A valine on one of the target's helices is the landmark of this site, standing among leucines in a largely hydrophobic patch. The target is a carboxymuconolactone decarboxylase family protein from Actinomycetes, and the binder is a 113-residue nanobody. Nothing here is measured: every structure and every effect is predicted.

Target sequence: MPPCAHSAAPDAGPGTPDRPITSTTISLVQLRAGQIVGSTYLAILHAGNLRTAGESEERIAAVATWRDAPYFTDAERAALALVEAVLRPGGAG

Starting nanobody: DVQLVESGGGLVQPGGSLRLSCAASESILNIILIAWYRQGPGEQRELVAVILIGGITKYADSVKGRFTISRDNAKNMVYLLMSNLRPEDTAVYYCNRNLSDPWGQGTQVTVSS

Folding the sequences together gives this model.
Amino acid sequence: MPPCAHSAAPDAGPGTPDRPITSTTISLVQLRAGQIVGSTYLAILHAGNLRTAGESEERIAAVATWRDAPYFTDAERAALALVEAVLRPGGAG
Amino acid sequence: DVQLVESGGGLVQPGGSLRLSCAASESILNIILIAWYRQGPGEQRELVAVILIGGITKYADSVKGRFTISRDNAKNMVYLLMSNLRPEDTAVYYCNRNLSDPWGQGTQVTVSS
């Protein structure tokens, strides 16, 4: 068990679960939503926003198969999972 | 930390309409999705409608064509307009963010003649 390295000093240490959703995560979510609903317009728009923000083509392309890709943080994966659960019929999660 | 509070419930006759409100304590522009759930007497809570941050919506089959979810970013409000209400729509309605936040008190909707 790791010692609570943050108990020795006052800091914003580990117990900080909530972070504001980043603009990158919003664009990833919106790209994936566009893909699921079949909107070429939304998919192009949000892929472009990611590209303009400096995201790699590998990450952008991997959004469609995010479950199997190594390019996403746990927070990004959680956000993508929310979109899948809501928009996919039958949402067998 | 965003707080969500439901309101707008009441007693209505079959065929009637109500608009529920979900008031957020801060900007809803940072919330991936807001959803309305309902729980009838002795039933499990079920998802009714969802609105995503980009505006895409989804509805349970039981309410499609009768309920409309919408958002007003300037007022930090999400609404559920319920039309052509039926007795089986009787429930406590809850709004929730990201499908996993703690539940609020909800707002009671009762459809009865």
């Amino acid at each position: 068990m790791p010692p609570c390295a943050h108990s020795a000093a006052p800091d914003a240490g580990p117990g900080t679960p909530d972070r504001p959703i980043t603009s990158t995560t919003i664009s990833l979510v919106q790209l994936r939503a566009g893909q699921i609903v079949g909107s070429t317009y939304l998919a192009i728009l949000h892929a472009g926003n990611l590209r303009t923000a400096g995201e790699s083509e590998e990450r952008i392309a991997a959004v469609a198969t995010w479950r199997d890709a190594p390019y996403f943080t746990d927070a990004e994966r959680a956000a993508l999972a929310l979109v899948e659960a809501v928009l996919r019929p039958g949402g067998a999660g | 930390d965003v707080q969500l509070v439901e309101s707008g419930g009441g007693l209505v006759q079959p065929g009637g309409s109500l608009r529920l409100s979900c008031a957020a304590s801060e900007s809803i522009l940072n919330i991936i999705l807001i959803a309305w759930y309902r729980q009838g007497p002795g039933e499990q809570r079920e998802l009714v409608a969802v609105i995503l941050i980009g505006g895409i919506t989804k509805y349970a089959d039981s309410v499609k064509g009768r309920f409309t979810i919408s958002r007003d970013n300037a007022k930090n409000m999400v609404y559920l307009l319920m039309s052509n209400l039926r007795p089986e729509d009787t429930a406590v309605y809850y709004c929730n963010r990201n499908l996993s936040d703690p539940w609020g008190q909800g707002t009671q909707v009762t459809v009865s003649s």

Numbering runs sequentially along each chain, without an antibody scheme. That valine, Val86, initially meets the binder's Leu33 in CDR1, Val50 in CDR2 and Leu99 in CDR3. Each candidate makes swaps in the reference, the best nanobody so far, and these carry forward only if it improves on that design.

In CDR2, Lys58 hydrogen-bonds to the backbone of target Val86 and Arg88 and rests against Leu87. Is binding lost with K58T?

Prediction: No, it's gained by a wide margin, and this candidate becomes the reference. Thr58 keeps only the Leu87 contact, and the nanobody shifts. Binder Leu47, Val50 and Ile53 now reach target Val86, Leu87 and Ile21 respectively, while some other contacts lapse. The shorter side chain may allow a hydrophobic fit worth more than the lost hydrogen bonds.

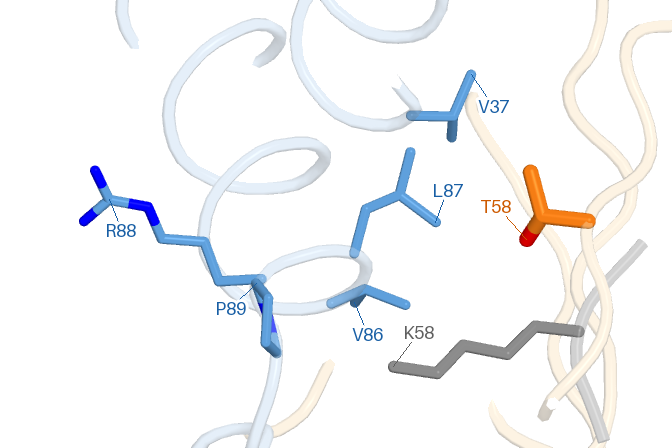
K58T near target Val86, Leu87 and Arg88, with the old side chain gray, the new one orange and target residues blue. Throughout, dashed lines are the polar contacts of just the one model drawn; some don't hold up in repeat predictions, and the text doesn't count them.

Glu26 in CDR1 has no lasting contact with the target. Is E26Y harmful or helpful to the complex?

Prediction: Harmful. Tyr26 lies against target Pro17, and binder Asn30 gains packing with target Gly15, Pro20 and Ile21. These added contacts leave the decline unexplained.

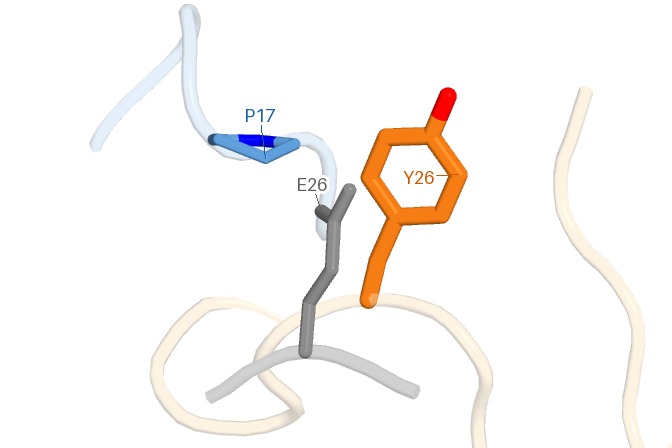
E26Y beside target Pro17.

Also in CDR1, Asn30 hydrogen-bonds to the backbone of target Ile21, while its neighbour Ile31 has no regular partner. Does pairing N30S with I31W favour or disfavour binding?

Prediction: It disfavours binding. Ser30 only grazes target Arg19, Pro20 and Ile21, and Trp31 finds no steady hold. Serine may be too short to keep the hydrogen bond, though either swap could be responsible.

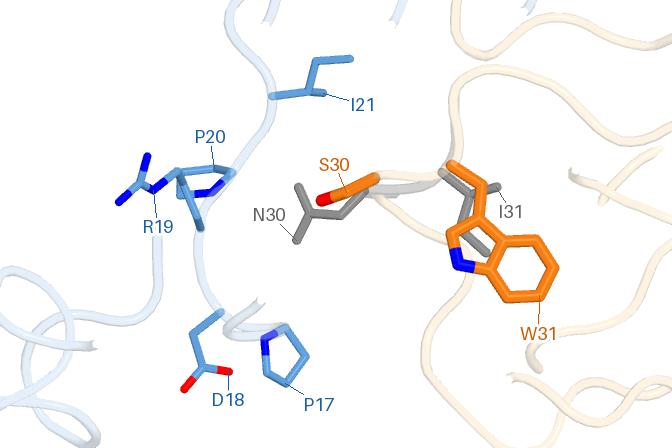
N30S and I31W by the target loop from Pro17 to Ile21.

Ala35 in CDR1 just brushes target Val86, and Val50 in CDR2 sits against Val86 and Leu87. Do A35W and V50L together weaken or strengthen binding?

Prediction: They weaken it greatly. No reliable arrangement of the complex emerges. Enlarging both side chains near the same target valine probably crowds it.

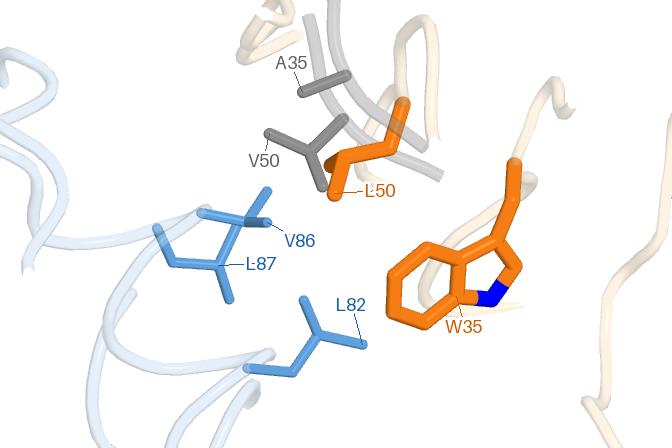
A35W and V50L with target Leu82, Val86 and Leu87.

V50T alters that same contact with target Val86 and Leu87, while D101N replaces a CDR3 aspartate that has no stable partner. How would you describe their joint impact on binding?

Prediction: Strongly negative, most likely. The nanobody cannot be placed with confidence. Threonine resembles valine in shape but brings a hydroxyl into a greasy patch, a plausible cost, although D101N may contribute.

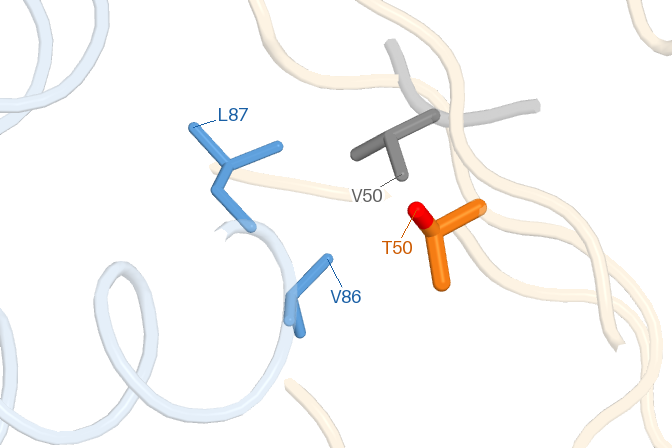
V50T facing target Val86 and Leu87.

Ile31 in CDR1 has no steady hold on the target, whereas Leu99 in CDR3 leans on target Ala85 and Val86. Is binding lost with I31M and L99R?

Prediction: No, it's gained, and both swaps join the reference. Arg99 hydrogen-bonds to the backbone of Ala85, binder Leu52 picks up target Val83, and Met31 stays unengaged. Arginine may suit the free carbonyls near a helix end, but its share of the gain is not isolated.

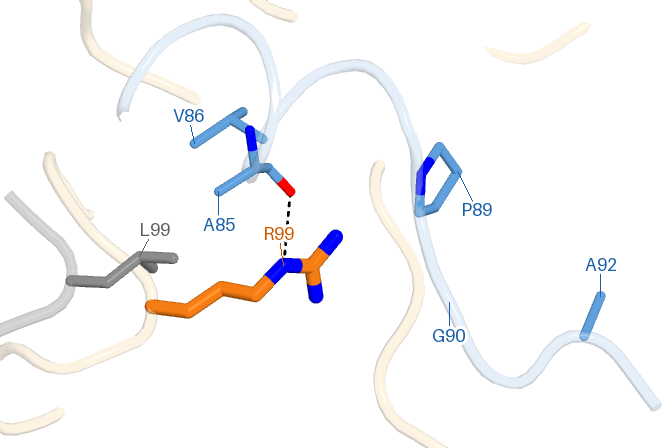
L99R near target Ala85 and Val86.

Ala35 in CDR1 still makes only glancing contact with target Val86. Is A35L on its own harmful or helpful?

Prediction: Very harmful. The candidate has no dependable bound position. Together with the earlier tryptophan candidate, this suggests there is room here only for a small side chain.

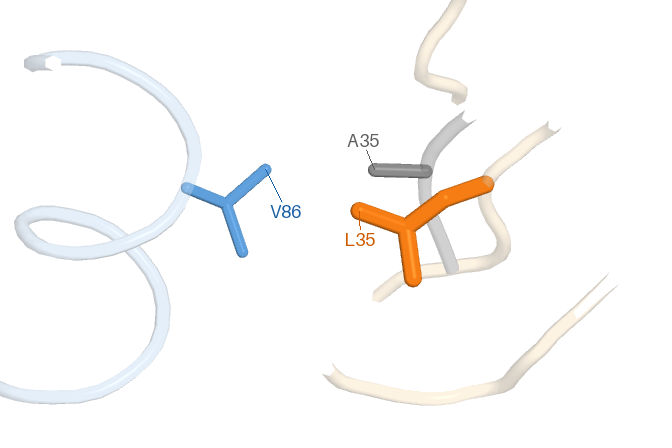
A35L next to target Val86.

The backbone of Gly54 in CDR2 hydrogen-bonds to target Gln30. Does G54V favour or disfavour binding?

Prediction: It strongly disfavours binding, and the geometry of the complex becomes uncertain. Glycine allows backbone angles that valine resists, so the swap may distort the turn that presents this bond.

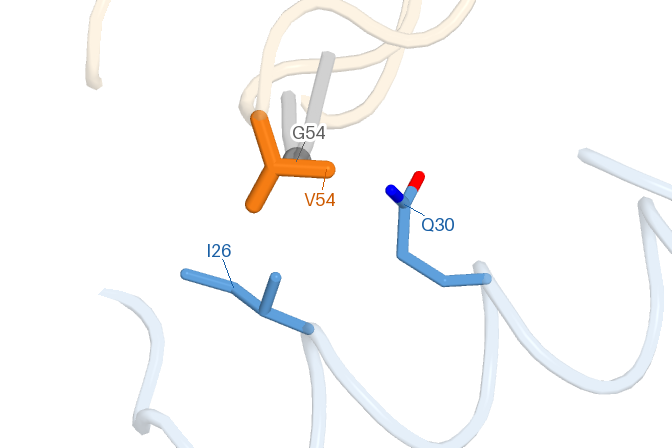
G54V, overlaid on the earlier design's pose, with target Ile26 and Gln30.

Ile56 in CDR2 nestles against target Gln30, Ala33 and Leu42. Does I56P weaken or strengthen binding?

Prediction: It weakens it sharply, leaving no trustworthy model of the complex. Proline has less reach and restricts the backbone, so both packing and loop shape probably suffer.

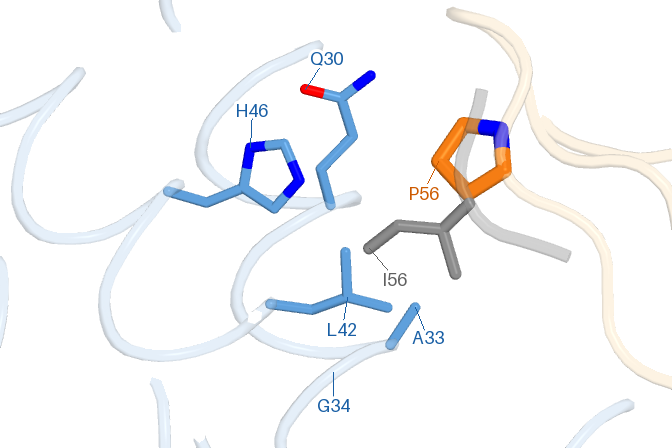
I56P among target Gln30, Ala33 and Leu42.

Within CDR2, Ile53 touches target Ile21 and Ile26, while Thr58 now only skims target Val37 and Leu87. How would you describe the impact of I53L with T58S?

Prediction: Very negative, most likely. Both new residues keep the same partners, but binder Asn30 loses its hydrogen bond to target Ile21, and binder Leu52 leaves target Val83. Each swap removes a branch close to the backbone, which may subtly change how the loop sits.

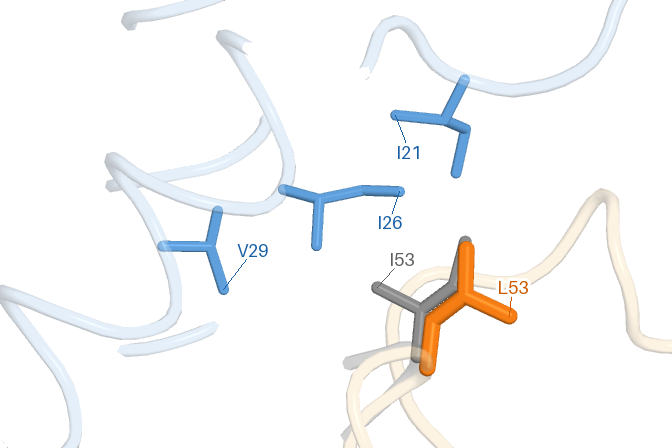
I53L with target Ile21, Ile26 and Val29.

Asn98 in CDR3 lies against target Leu82. Is binding lost with N98P?

Prediction: Yes, binding declines. Pro98 meets target Val86 instead. Binder Thr58 and Arg99 gain packing with target Leu87 and Leu82 respectively, but Arg99 loses its hydrogen bond to target Ala85. Proline's rigidity may pull its neighbour out of line.

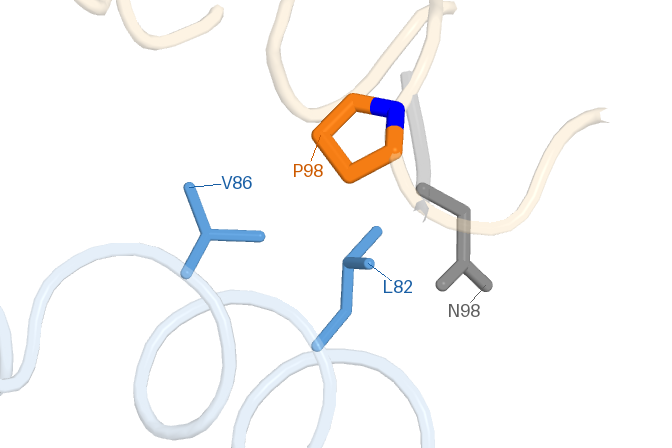
N98P beside target Leu82 and Val86.

Leu52 in CDR2 contacts target Val83. Is L52V harmful or helpful to the complex?

Prediction: Severely harmful. Val52 touches target Ala33 in place of Val83, and binder Ile32 adds target Val29. Leucine's extra length probably fills the space between the target helices better.

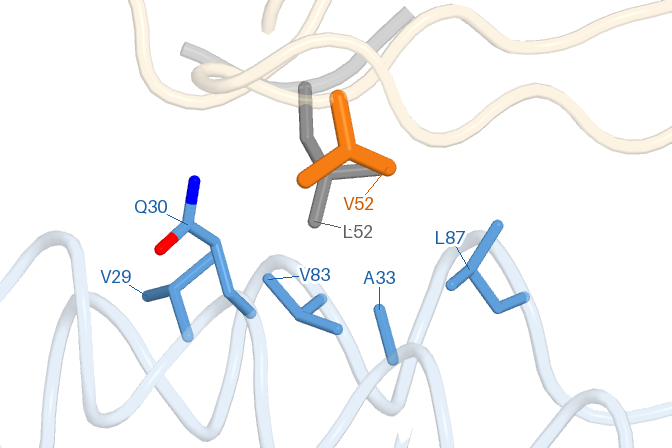
L52V with target Val29, Ala33 and Val83.

Asn30 in CDR1 rests on target Pro20 and Ile21, bonding to the latter's backbone, and Leu52 in CDR2 meets target Val83. Do N30H and L52K together favour or disfavour binding?

Prediction: They heavily disfavour it, and no convincing placement is found. Burying lysine's charge among hydrophobic residues is a likely cause, though histidine could also disrupt the loop contact.

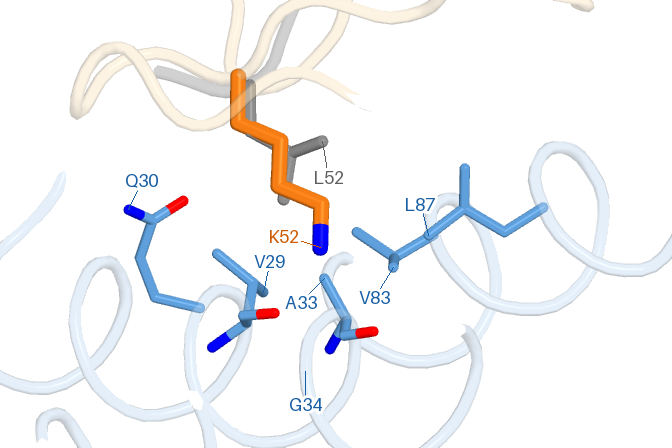
L52K, overlaid on the earlier design's pose, with target Val29, Ala33 and Val83.

In CDR3, Asn98 touches target Leu82, and Asp101 has no persistent contact. Do N98G and D101E weaken or strengthen binding?

Prediction: They strengthen it, and both enter the reference. Gly98 only brushes target Leu82 and Val86, and Glu101 remains unengaged. Binder Arg99 adds a hydrogen bond to the Val86 backbone, and binder Ile32 gains target Val29. Meanwhile, target Ile21 loses its bond to Asn30 and its packing with Ile53, and target Val83 parts from Leu52. Glycine may give CDR3 a freedom that proline denies, although the two swaps cannot be credited separately.

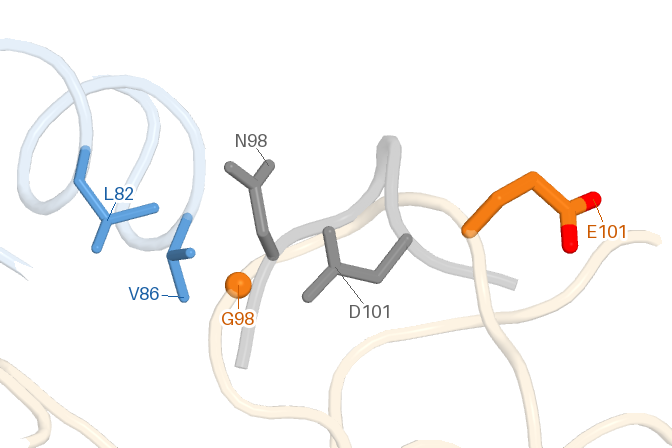
N98G and D101E with target Leu82 and Val86.

Ile32 in CDR1 is tucked among target Ile21, Val29, Ala79 and Leu82. How would you describe the impact of I32T on binding?

Prediction: Negative, most likely. Thr32 retains Val29 and Leu82 but lets go of Ile21 and Ala79. Binder Ile53 regains target Ile21, and binder Arg97 forms a salt bridge with target Asp18, yet these apparently cannot offset a smaller, more polar residue in a hydrophobic pocket.

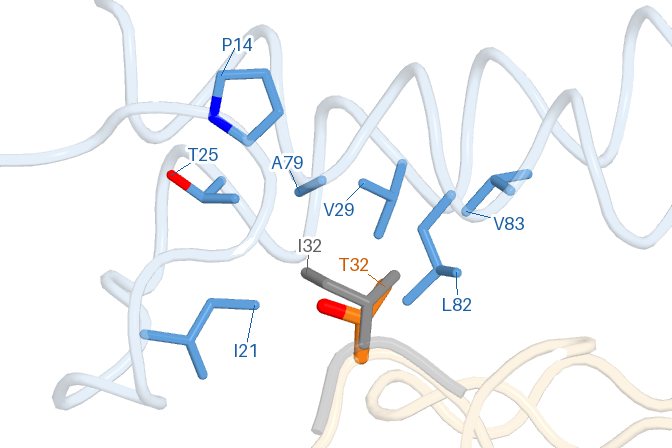
I32T among target Ile21, Val29, Ala79 and Leu82.

Ile53 in CDR2 sits against target Ile26. Is binding lost with I53F?

Prediction: Yes, it declines steeply. Phe53 still meets Ile26, so the contacts do not explain the drop. Since the leucine candidate also fares poorly, isoleucine's particular shape may matter.

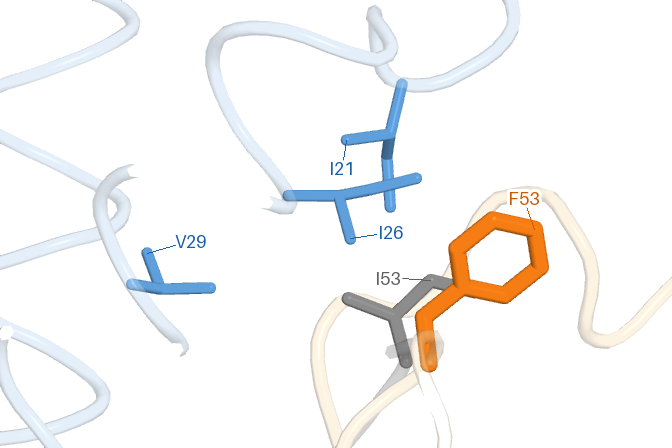
I53F near target Ile21, Ile26 and Val29.

The best design overall carries I31M, K58T, N98G, L99R and D101E. It is predicted to bind far better than the starting nanobody, and its interface is modelled with confidence.

Final nanobody: DVQLVESGGGLVQPGGSLRLSCAASESILNMILIAWYRQGPGEQRELVAVILIGGITTYADSVKGRFTISRDNAKNMVYLLMSNLRPEDTAVYYCNRGRSEPWGQGTQVTVSS

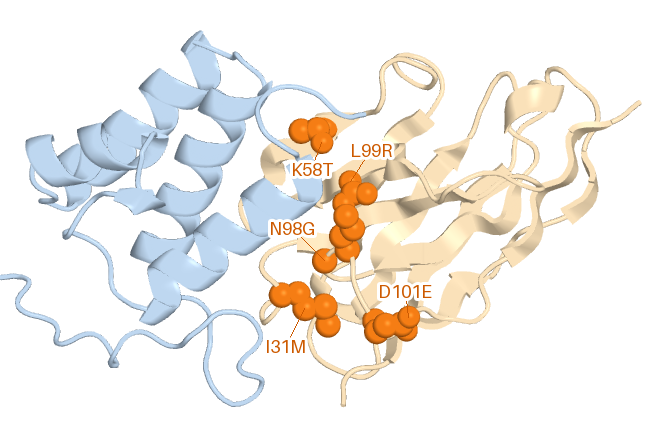
The whole final complex, with the target pale blue, the binder pale orange and the side chains that differ from the start as orange spheres.

What does this target want from a binder? The predictions favour closely fitted aliphatic side chains over its helices. Binder Leu33, Val50 and framework Leu47 gather around target Val86, while binder Ile32 fills the pocket of target Ile21, Val29, Ala79 and Leu82. In CDR2, Leu52 covers target Val29 and Gln30, Ile53 meets target Ile26, and Ile56 reaches target Gln30, Ala33 and Leu42.

The favoured hydrogen bonds involve backbone atoms, linking binder Asn30 to target Pro17, binder Gly54 to target Gln30, and binder Arg99 to target Ala85 and Val86. Threonine is strongly preferred to lysine at binder position 58, whereas support for Gly98 and Arg99 comes only from paired swaps.

On the binder, the predictions argue against bulk at 35, proline at 56 or 98, valine at 52 or 54, and aromatic rings at 26 or 53. They also discourage polar side chains in the hydrophobic patch, directly at 32 and, from paired swaps, probably at 50 and 52.